Researcher: The target is a glyoxalase from Balneolaceae, possibly a single domain of it: MSVKRIVPNIESETPQKSIAFYEEFIGLKIAMDMDWIITFISERNPTSQISVIRHDGSDVPHPDVSIEVDNVDQMFAKAKKQNIKIVYPITDEPWGVRRFFVSDPNGKIINILSHLE

The starting design is a 92-residue minibinder: SKELRKRVVKNVLNYFDKISKHMTDEERKDLKKAVKKFVKDVRSGKVSIAEAVKRLLKAIDASSYSKKKYFKKMRYLLRQMMIHTNPVELKQ

Structure prediction before any mutation:
């Protein structure tokens, strides 16, 4: 079981206002700009990614960090065994991921996911 | 990223098939037109996946049915797909 990708998700009402900071000051490049979300990557190290996102009005908790893993079921079993606080139940989503959310010791919401084949 | 394009088309079509059963004929016809355009854009390879999704979201938002339950559900699916897919792959 291994971690494949880690993406911080920074909430913003206006993601466009973050472009100068992440491109000009930090030196990342825009990988995707959809108005409501902008994703930034390092060209030399593309697994270094940040999203800046305007949340919709969904009742589903908004993750602070998304972590893609090889086997979400192993992570879920581990979370239950260790009494990790689960804040969104393990679910097969129609967009092709299986995910659950936990709360870390700092109160941050962590989206743990694997892609369905 | 040919495999990603196939997966994206499959997920959108499967979800459309699921929700279309519950729509009025007018809603279904309107959304189907937009989804067909999306599939063509993605399969052509001439438009990035991100751009194709952006176009479909814009069509959904411009629809007179944009606030209806199943249009909101399609919008949510598309947004979540963009959040969860590696953005490096979406540019291809």
């Amino acid at each position: 079981m291994s971690v494949k990708r880690i993406v911080p998700n920074i909430e913003s009402e206006t993601p466009q206002k973050s472009i100068a900071f992440y491109e000009e000051f930090i030196g990342l490049k825009i990988a995707m700009d959809m108005d409501w979300i902008i994703t930034f990557i390092s060209e030399r190290n593309p697994t270094s990614q940040i999203s800046v996102i305007r949340h919709d009005g969904s009742d589903v908790p908004h993750p602070d960090v998304s972590i893609e893993v090889d086997n979400v079921d192993q992570m879920f079993a581990k979370a239950k065994k260790q009494n990790i606080k689960i804040v969104y139940p393990i679910t097969d989503e129609p967009w092709g991921v299986r995910r659950f959310f936990v709360s870390d010791p700092n109160g941050k919401i962590i989206n743990i996911l694997s892609h369905l084949e | 990223s040919k495999e990603l394009r196939k997966r994206v088309v499959k997920n959108v079509l499967n979800y459309f098939d699921k929700i279309s059963k519950h729509m009025t004929d007018e809603e279904r016809k309107d959304l189907k037109k937009a989804v067909k355009k999306f599939v063509k854009d993605v399969r052509s390879g001439k438009v990035s996946i991100a751009e194709a999704v952006k176009r479909l979201l814009k069509a959904i938002d411009a629809s007179s049915y944009s606030k209806k339950k199943y249009f909101k559900k399609m919008r949510y699916l598309l947004r979540q797909m963009m959040i969860h897919t590696n953005p490096v792959e979406l540019k291809q």

How does it sit?

Modeller: All structures and binding outcomes here are computed, and none is measured. The binder's helix 4 lies across the target's strands and loops, touching Trp36, Trp95 and Arg99. Helix 1 meets the target's Pro94 and Trp95, helix 3 its Met32 and Met34, and helix 5 its Ala31, Thr39 and Ile41. This design is the first parent, meaning the best so far, against which each variant is judged.

Researcher: What about His84→Lys? The binder's histidine hydrogen-bonds to the target's Trp95 and Asn111, and through its backbone to Arg5, while resting on Trp95, Val97 and Leu113.

Modeller: The calculation strongly disfavors it and finds no reliable pose. Lysine probably cannot reproduce the ring's hydrogen bonds, and it brings positive charge near the target's Arg99.

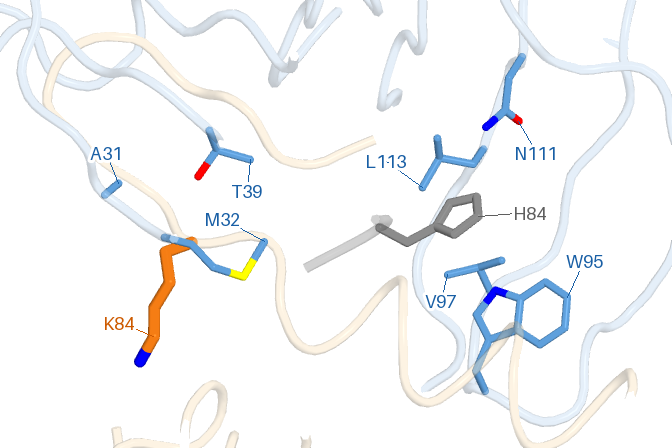
His84→Lys laid onto the parent's pose near Trp95, Val97 and Asn111, with the old side chain gray, the new one orange and target residues blue. Throughout, dashed lines are the polar contacts of just the one model drawn; the text follows the consensus of the predictions, so the two can differ.

Researcher: And Leu57→Tyr, in helix 3? The leucine only grazes the target's Met34 and Trp36.

Modeller: That is favored, and becomes the parent. Tyrosine packs against both residues, its broad ring plausibly filling space that leucine leaves open. The binder's Lys54 also gains a hydrogen bond to the backbone of target Asp33, although the bonds to target Arg99 disappear.

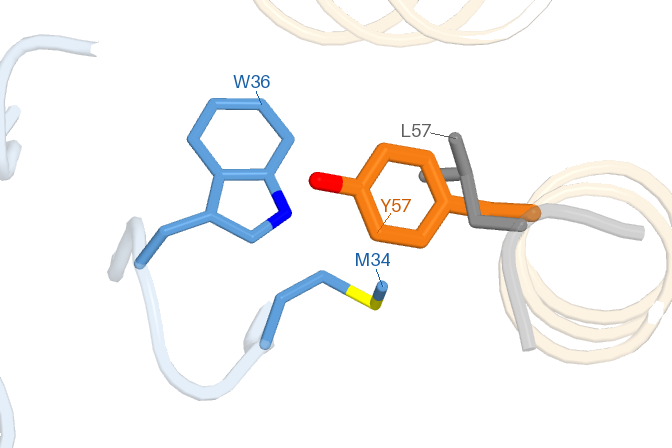
Leu57→Tyr beside the target's Met34 and Trp36.

Researcher: Leu77 in helix 4 rests on the target's Pro94. How does Leu77→Ala fare?

Modeller: It is heavily disfavored. Alanine touches the target's Trp95 instead, and the binder's Asn86 loses its contacts. A methyl group seems too small to support this hydrophobic loop.

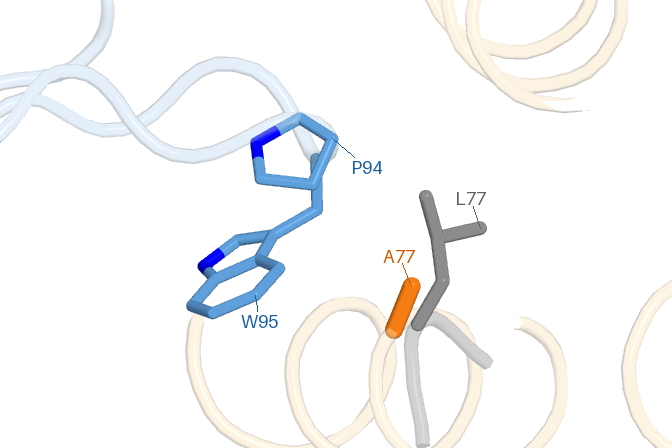
Leu77→Ala with the target's Pro94 and Trp95.

Researcher: Asn86, in a binder loop, leans on the target's Arg5 and hydrogen-bonds to its Gln49. What does Asn86→Asp do?

Modeller: The calculation disfavors it sharply. Aspartate keeps both contacts, while the binder's Lys54 loses some of its own. The contacts do not explain so large a drop.

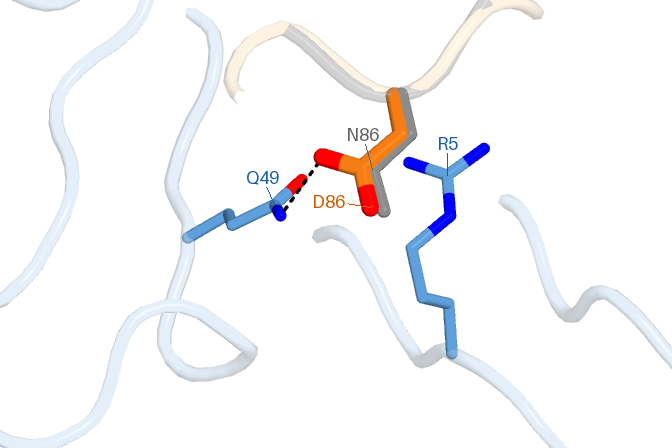
Asn86→Asp next to the target's Arg5 and Gln49.

Researcher: Consider Arg79→Lys. This arginine packs on the target's Trp36 and Asp56, forms a salt bridge with Asp56 and hydrogen-bonds to the backbone of Arg54.

Modeller: The variant is strongly disfavored, though lysine retains all those interactions. Arginine's flat guanidinium group may make them with better geometry, but the contacts alone leave the reason open.

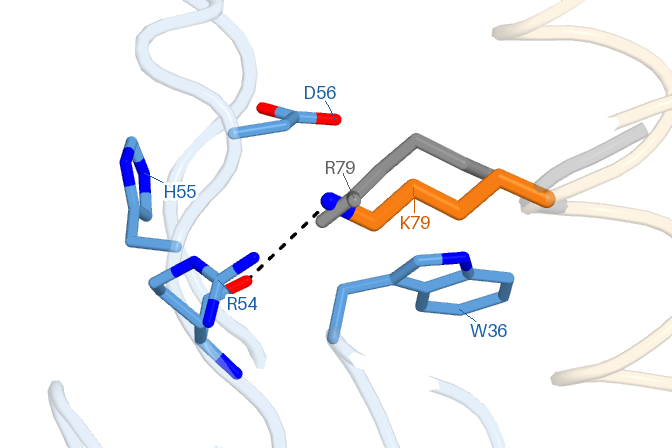
Arg79→Lys among the target's Trp36, Arg54 and Asp56.

Researcher: What of Tyr15→Phe/Lys18→Glu/His84→Glu? Tyr15 touches the target's Pro94, Lys18 has no steady partner, and His84 still bonds to target Trp95 and Asn111.

Modeller: The calculation favors this set, so it is the new parent. Phe15 stays on Pro94, and Glu18 remains free. Glu84 keeps the hydrogen bonds and adds a salt bridge to the target's Arg99, which also bonds to the binder's Gln80 again. That charge pairing is a plausible reason, but the credit belongs to the replacements jointly.

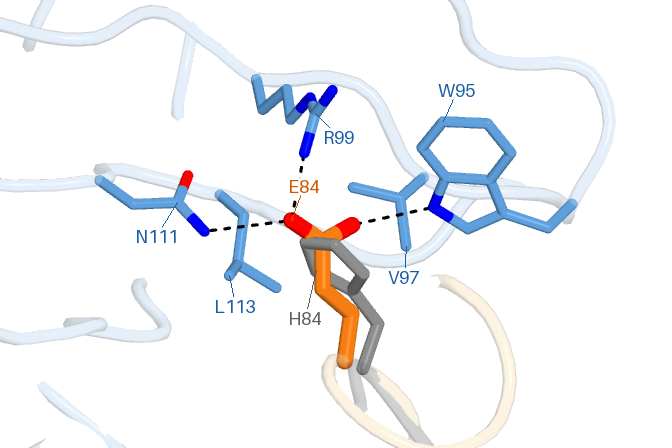
His84→Glu with the target's Trp95, Arg99 and Asn111.

Researcher: Take Asn11→Val/Ala50→Asp/Lys91→Arg. Asn11 rests on the target's Trp95, Ala50 brushes its Met32, and Lys91 skims its Ala31 and Ile41.

Modeller: Together they are strongly disfavored. Val11 shifts to the target's Pro94, Asp50 presses on Met32, and Arg91 bonds to the Ala31 backbone. The binder's Phe15 loses Pro94, and its Tyr57 loses Trp36. A carboxylate against methionine may be costly, though no replacement is isolated.

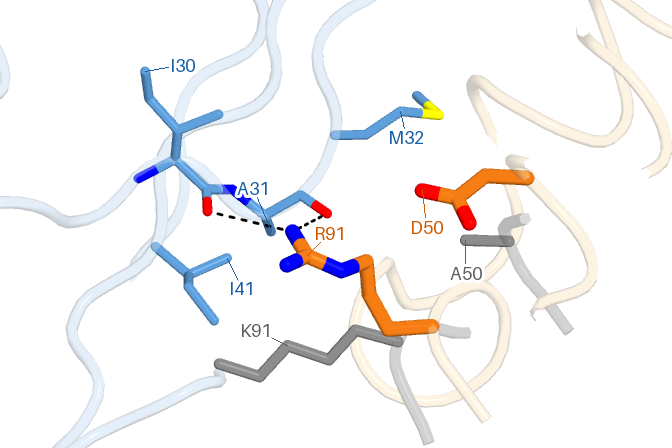
Lys91→Arg and Ala50→Asp near the target's Ala31, Met32 and Ile41.

Researcher: How about Leu77→Trp? In this parent, the leucine touches both Pro94 and Trp95 of the target.

Modeller: It comes out disfavored. Tryptophan keeps both partners, but the binder's Tyr57 loses its hydrogen bond to target Trp36, and its Pro87 leaves target Ala31. Taken with the alanine result, this suggests that a medium-sized side chain fits best.

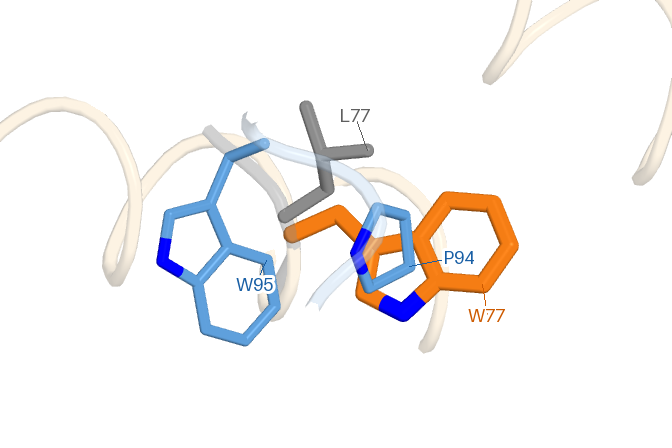
Leu77→Trp against the target's Pro94 and Trp95.

Researcher: And Tyr76→Arg/Met81→Gln/Glu84→His? Tyr76 lies on the target's Ser58 and Trp95, Met81 on Trp95, and Glu84 pairs with Arg99.

Modeller: That combination is disfavored by a wide margin. Arg76 merely brushes the target's Asp56, Gln81 stays on Trp95, and His84 lacks the salt bridge. Lost aromatic packing and lost charge pairing could both contribute.

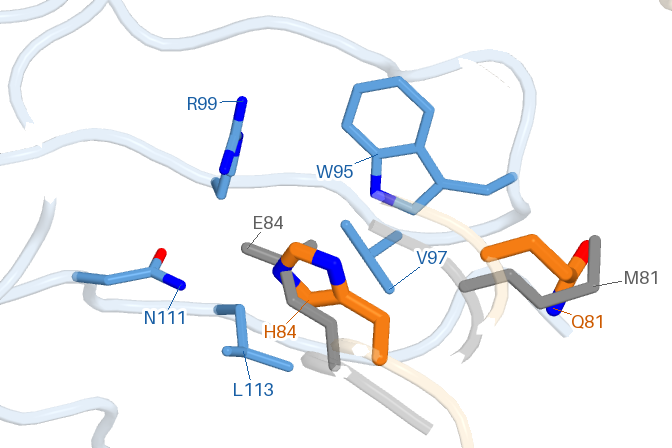
Glu84→His and Met81→Gln around the target's Trp95, Val97 and Arg99.

Researcher: What happens with Asn86→Lys, where the asparagine contacts the target's Arg5 and Gln49?

Modeller: The calculation disfavors it. Lysine still touches Arg5 but drops the bond to Gln49. Since aspartate also fares poorly, the site may prefer a small, neutral amide.

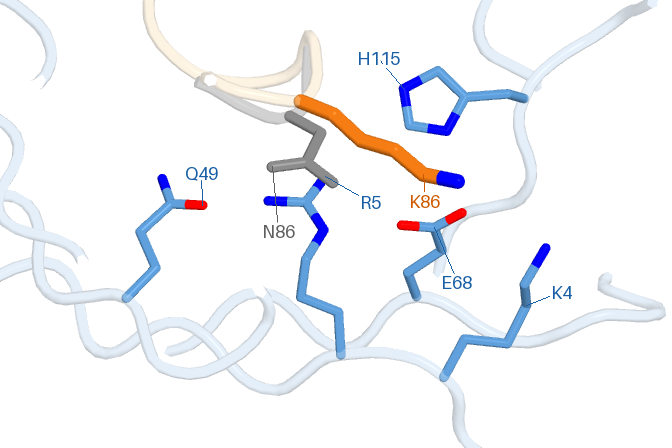
Asn86→Lys near the target's Arg5 and Gln49.

Researcher: Next is Tyr57→Met/Glu84→Ser/Lys91→Gly. Tyr57 packs on the target's Met34 and Trp36 and hydrogen-bonds to the latter. Glu84 bonds to target Trp95, Asn111 and Arg99, and Lys91 hardly touches anything.

Modeller: This variant is disfavored. Met57 keeps only its packing on Trp36, Ser84 only a bond to Trp95, and Gly91 has no steady contact. Serine is probably too short to span the polar site, though the lost tyrosine may matter too.

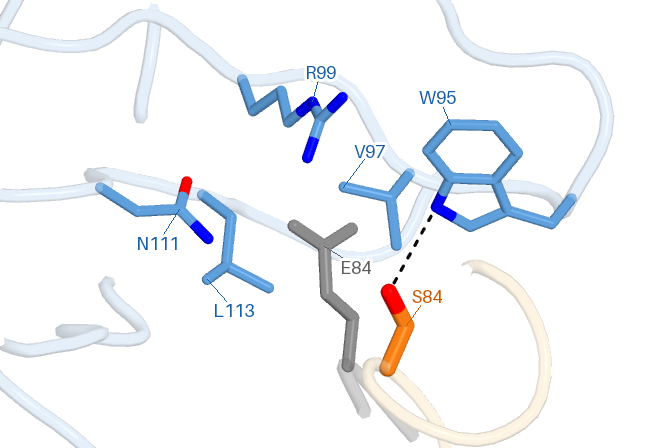
Glu84→Ser with the target's Trp95, Arg99 and Asn111.

Researcher: What about Ala50→Phe/Tyr57→Ile/Pro87→Trp? Ala50 grazes the target's Met32, Tyr57 covers its Met34 and Trp36, and Pro87 sits on its Ala31, Thr39 and Gln49.

Modeller: The set is disfavored by the calculation. Phe50 and Trp87 both settle on the target's Ala31 and Met32, but Trp87 abandons Thr39 and Gln49, and Ile57 scarcely reaches its partners. The binder's Glu84 also loses its backbone hydrogen bonds. The added bulk apparently fails to make up for those losses.

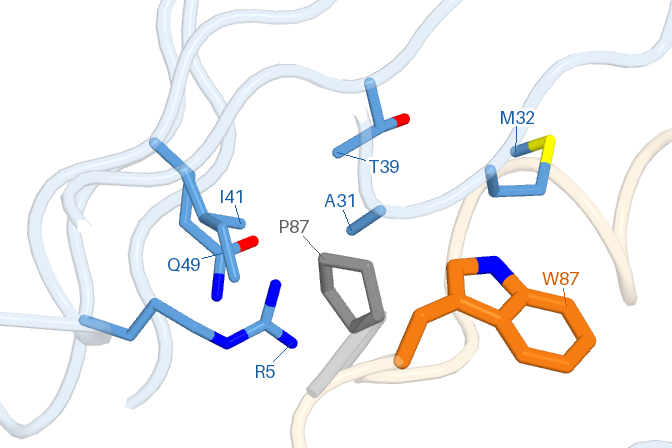
Pro87→Trp by the target's Ala31, Met32, Thr39 and Gln49.

Researcher: Consider Lys54→Asn/Tyr57→Ala/Tyr76→Pro. Lys54 contacts the target's Asp33 backbone and Met34, Tyr57 its Met34 and Trp36, and Tyr76 its Ser58 and Trp95.

Modeller: It is severely disfavored, and no dependable pose emerges. Both aromatic rings are gone, and proline, lacking a backbone NH, may disrupt helix 4. Their shares of the damage cannot be separated.

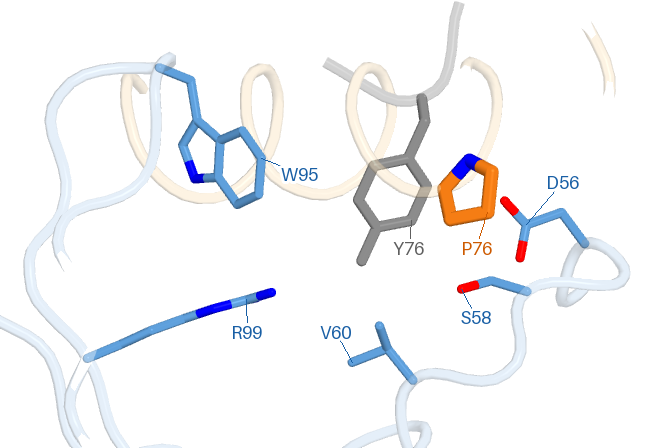
Tyr76→Pro laid onto the parent's pose, near the target's Ser58 and Trp95.

Researcher: How does Asn86→Tyr do, in place of the amide that meets the target's Arg5 and Gln49?

Modeller: The calculation strongly disfavors it. Tyrosine keeps Arg5, reaches the target's His115 and bonds to its Glu68, but gives up Gln49. The binder's Glu84 loses its backbone bond to Arg5, so the ring may be displacing its neighbors.

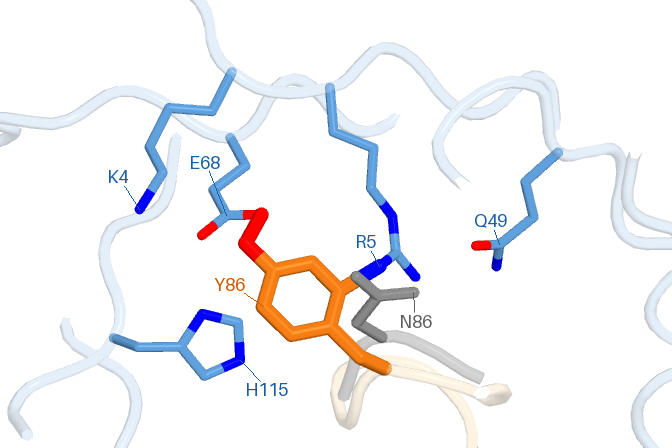
Asn86→Tyr among the target's Arg5, Gln49, Glu68 and His115.

Researcher: Met82 packs on the target's Met32, Met34 and Trp36. What does Met82→Ala do?

Modeller: The calculation is essentially indifferent, and the parent stays. Alanine touches the same residues, while the binder's Ala50 and Val53 gain packing on those target methionines. Helix 3 may compensate for the shorter side chain.

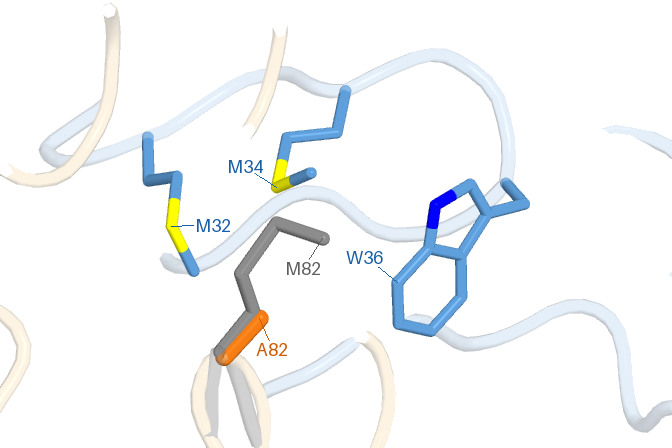
Met82→Ala facing the target's Met32, Met34 and Trp36.

Researcher: And Lys54→Arg/Gln80→Asn/Ile83→Tyr? Lys54 bonds to the target's Asp33 backbone, Gln80 touches its Trp95 and bonds to its Arg99, and Ile83 packs on its Trp36 and Ile53.

Modeller: These are heavily disfavored. The binder's Arg54 and Asn80 keep their packing but lose those hydrogen bonds. Tyr83 leaves Trp36 and bonds to the target's Asn9 and Ser66. The new polar contacts seem a poor exchange for the old fit.

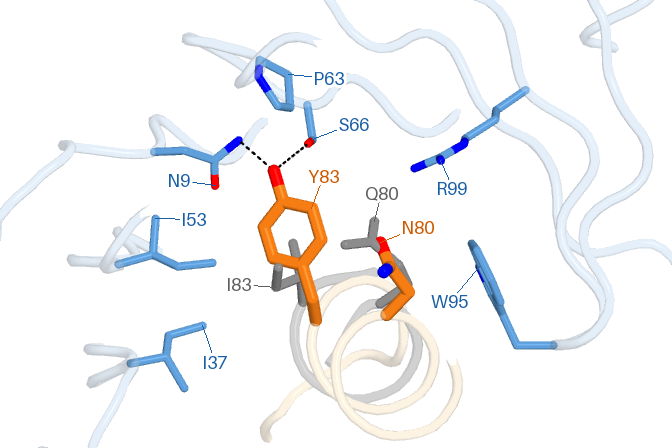
Ile83→Tyr and Gln80→Asn near the target's Asn9, Ile53, Ser66 and Arg99.

Researcher: What of Glu84→Gln? The glutamate hydrogen-bonds to the target's Trp95 and Asn111 and forms the salt bridge with its Arg99.

Modeller: That replacement is strongly disfavored. Glutamine still bonds to Trp95 and touches Arg99, but the salt bridge and the Asn111 bond are gone. With the shape nearly unchanged, this suggests that the carboxylate itself matters in this parent.

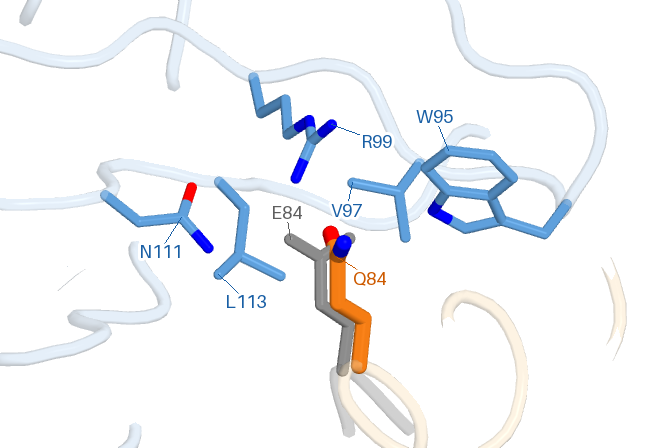
Glu84→Gln beside the target's Trp95, Arg99 and Asn111.

Researcher: Take Met82→Tyr/Asn86→Tyr/Lys91→Ile. Met82 lies on the target's Met32, Met34 and Trp36, Asn86 meets its Arg5 and Gln49, and Lys91 skims its Ala31 and Ile41.

Modeller: The calculation disfavors them greatly. Tyr82 keeps the same partners, Ile91 grazes Ala31, and Tyr86 again trades Gln49 for the target's Glu68 and His115. Asn86→Tyr is very costly alone, so it could account for the result.

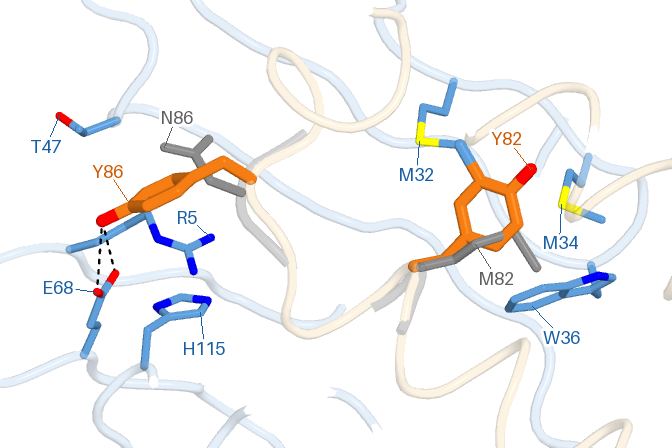
Met82→Tyr and Asn86→Tyr with the target's Met34, Trp36, Arg5 and Glu68.

Researcher: How about Gln80→Met/Ile83→Leu/Lys91→Ile? Gln80 contacts the target's Trp95 and Arg99, Ile83 its Trp36 and Ile53, and Lys91 lightly touches its Ala31 and Ile41.

Modeller: This one is disfavored. Met80 stays on Trp95 but loses the Arg99 bond, Leu83 keeps only Ile53, and Ile91 packs on Ala31. Hydrophobic character alone seems insufficient where a polar tip or a particular branching fits.

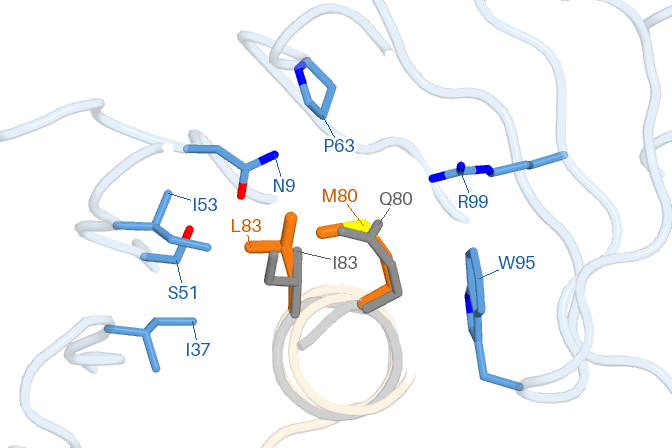
Ile83→Leu and Gln80→Met near the target's Ile53, Trp95 and Arg99.

Researcher: Which design comes out best overall?

Modeller: The one carrying Tyr15→Phe/Lys18→Glu/Leu57→Tyr/His84→Glu, which the calculation favors far above the start, with a confidently predicted interface.

Its sequence is: SKELRKRVVKNVLNFFDEISKHMTDEERKDLKKAVKKFVKDVRSGKVSIAEAVKRLYKAIDASSYSKKKYFKKMRYLLRQMMIETNPVELKQ

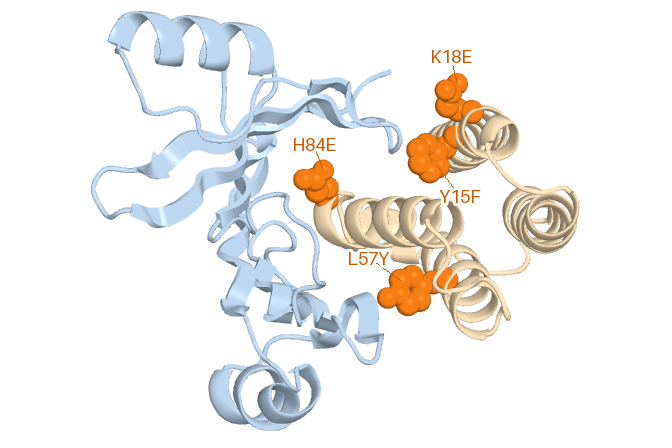
The final complex, with the target pale blue, the binder pale orange and side chains that differ from the start as orange spheres.

Researcher: So what does this target want from a binder?

Modeller: The predictions favor an interface built on helix 4. At binder position 84 they favor glutamate, linking the target's Trp95, Asn111 and Arg99. They also favor Arg79 against target Asp56 and Trp36, medium-sized Leu77 on target Pro94 and Trp95, and, in the loop, neutral Asn86 at target Gln49. In helix 3, aromatic Tyr57 suits the target's Met34 and Trp36.

The binder's Tyr76, Gln80, Ile83 and Pro87 look worth keeping, though that evidence comes only from combined replacements, while position 82 tolerates alanine. The predictions argue against lysine or glutamine at 84, lysine at 79, a much smaller or larger residue at 77, and charge or bulk at 86.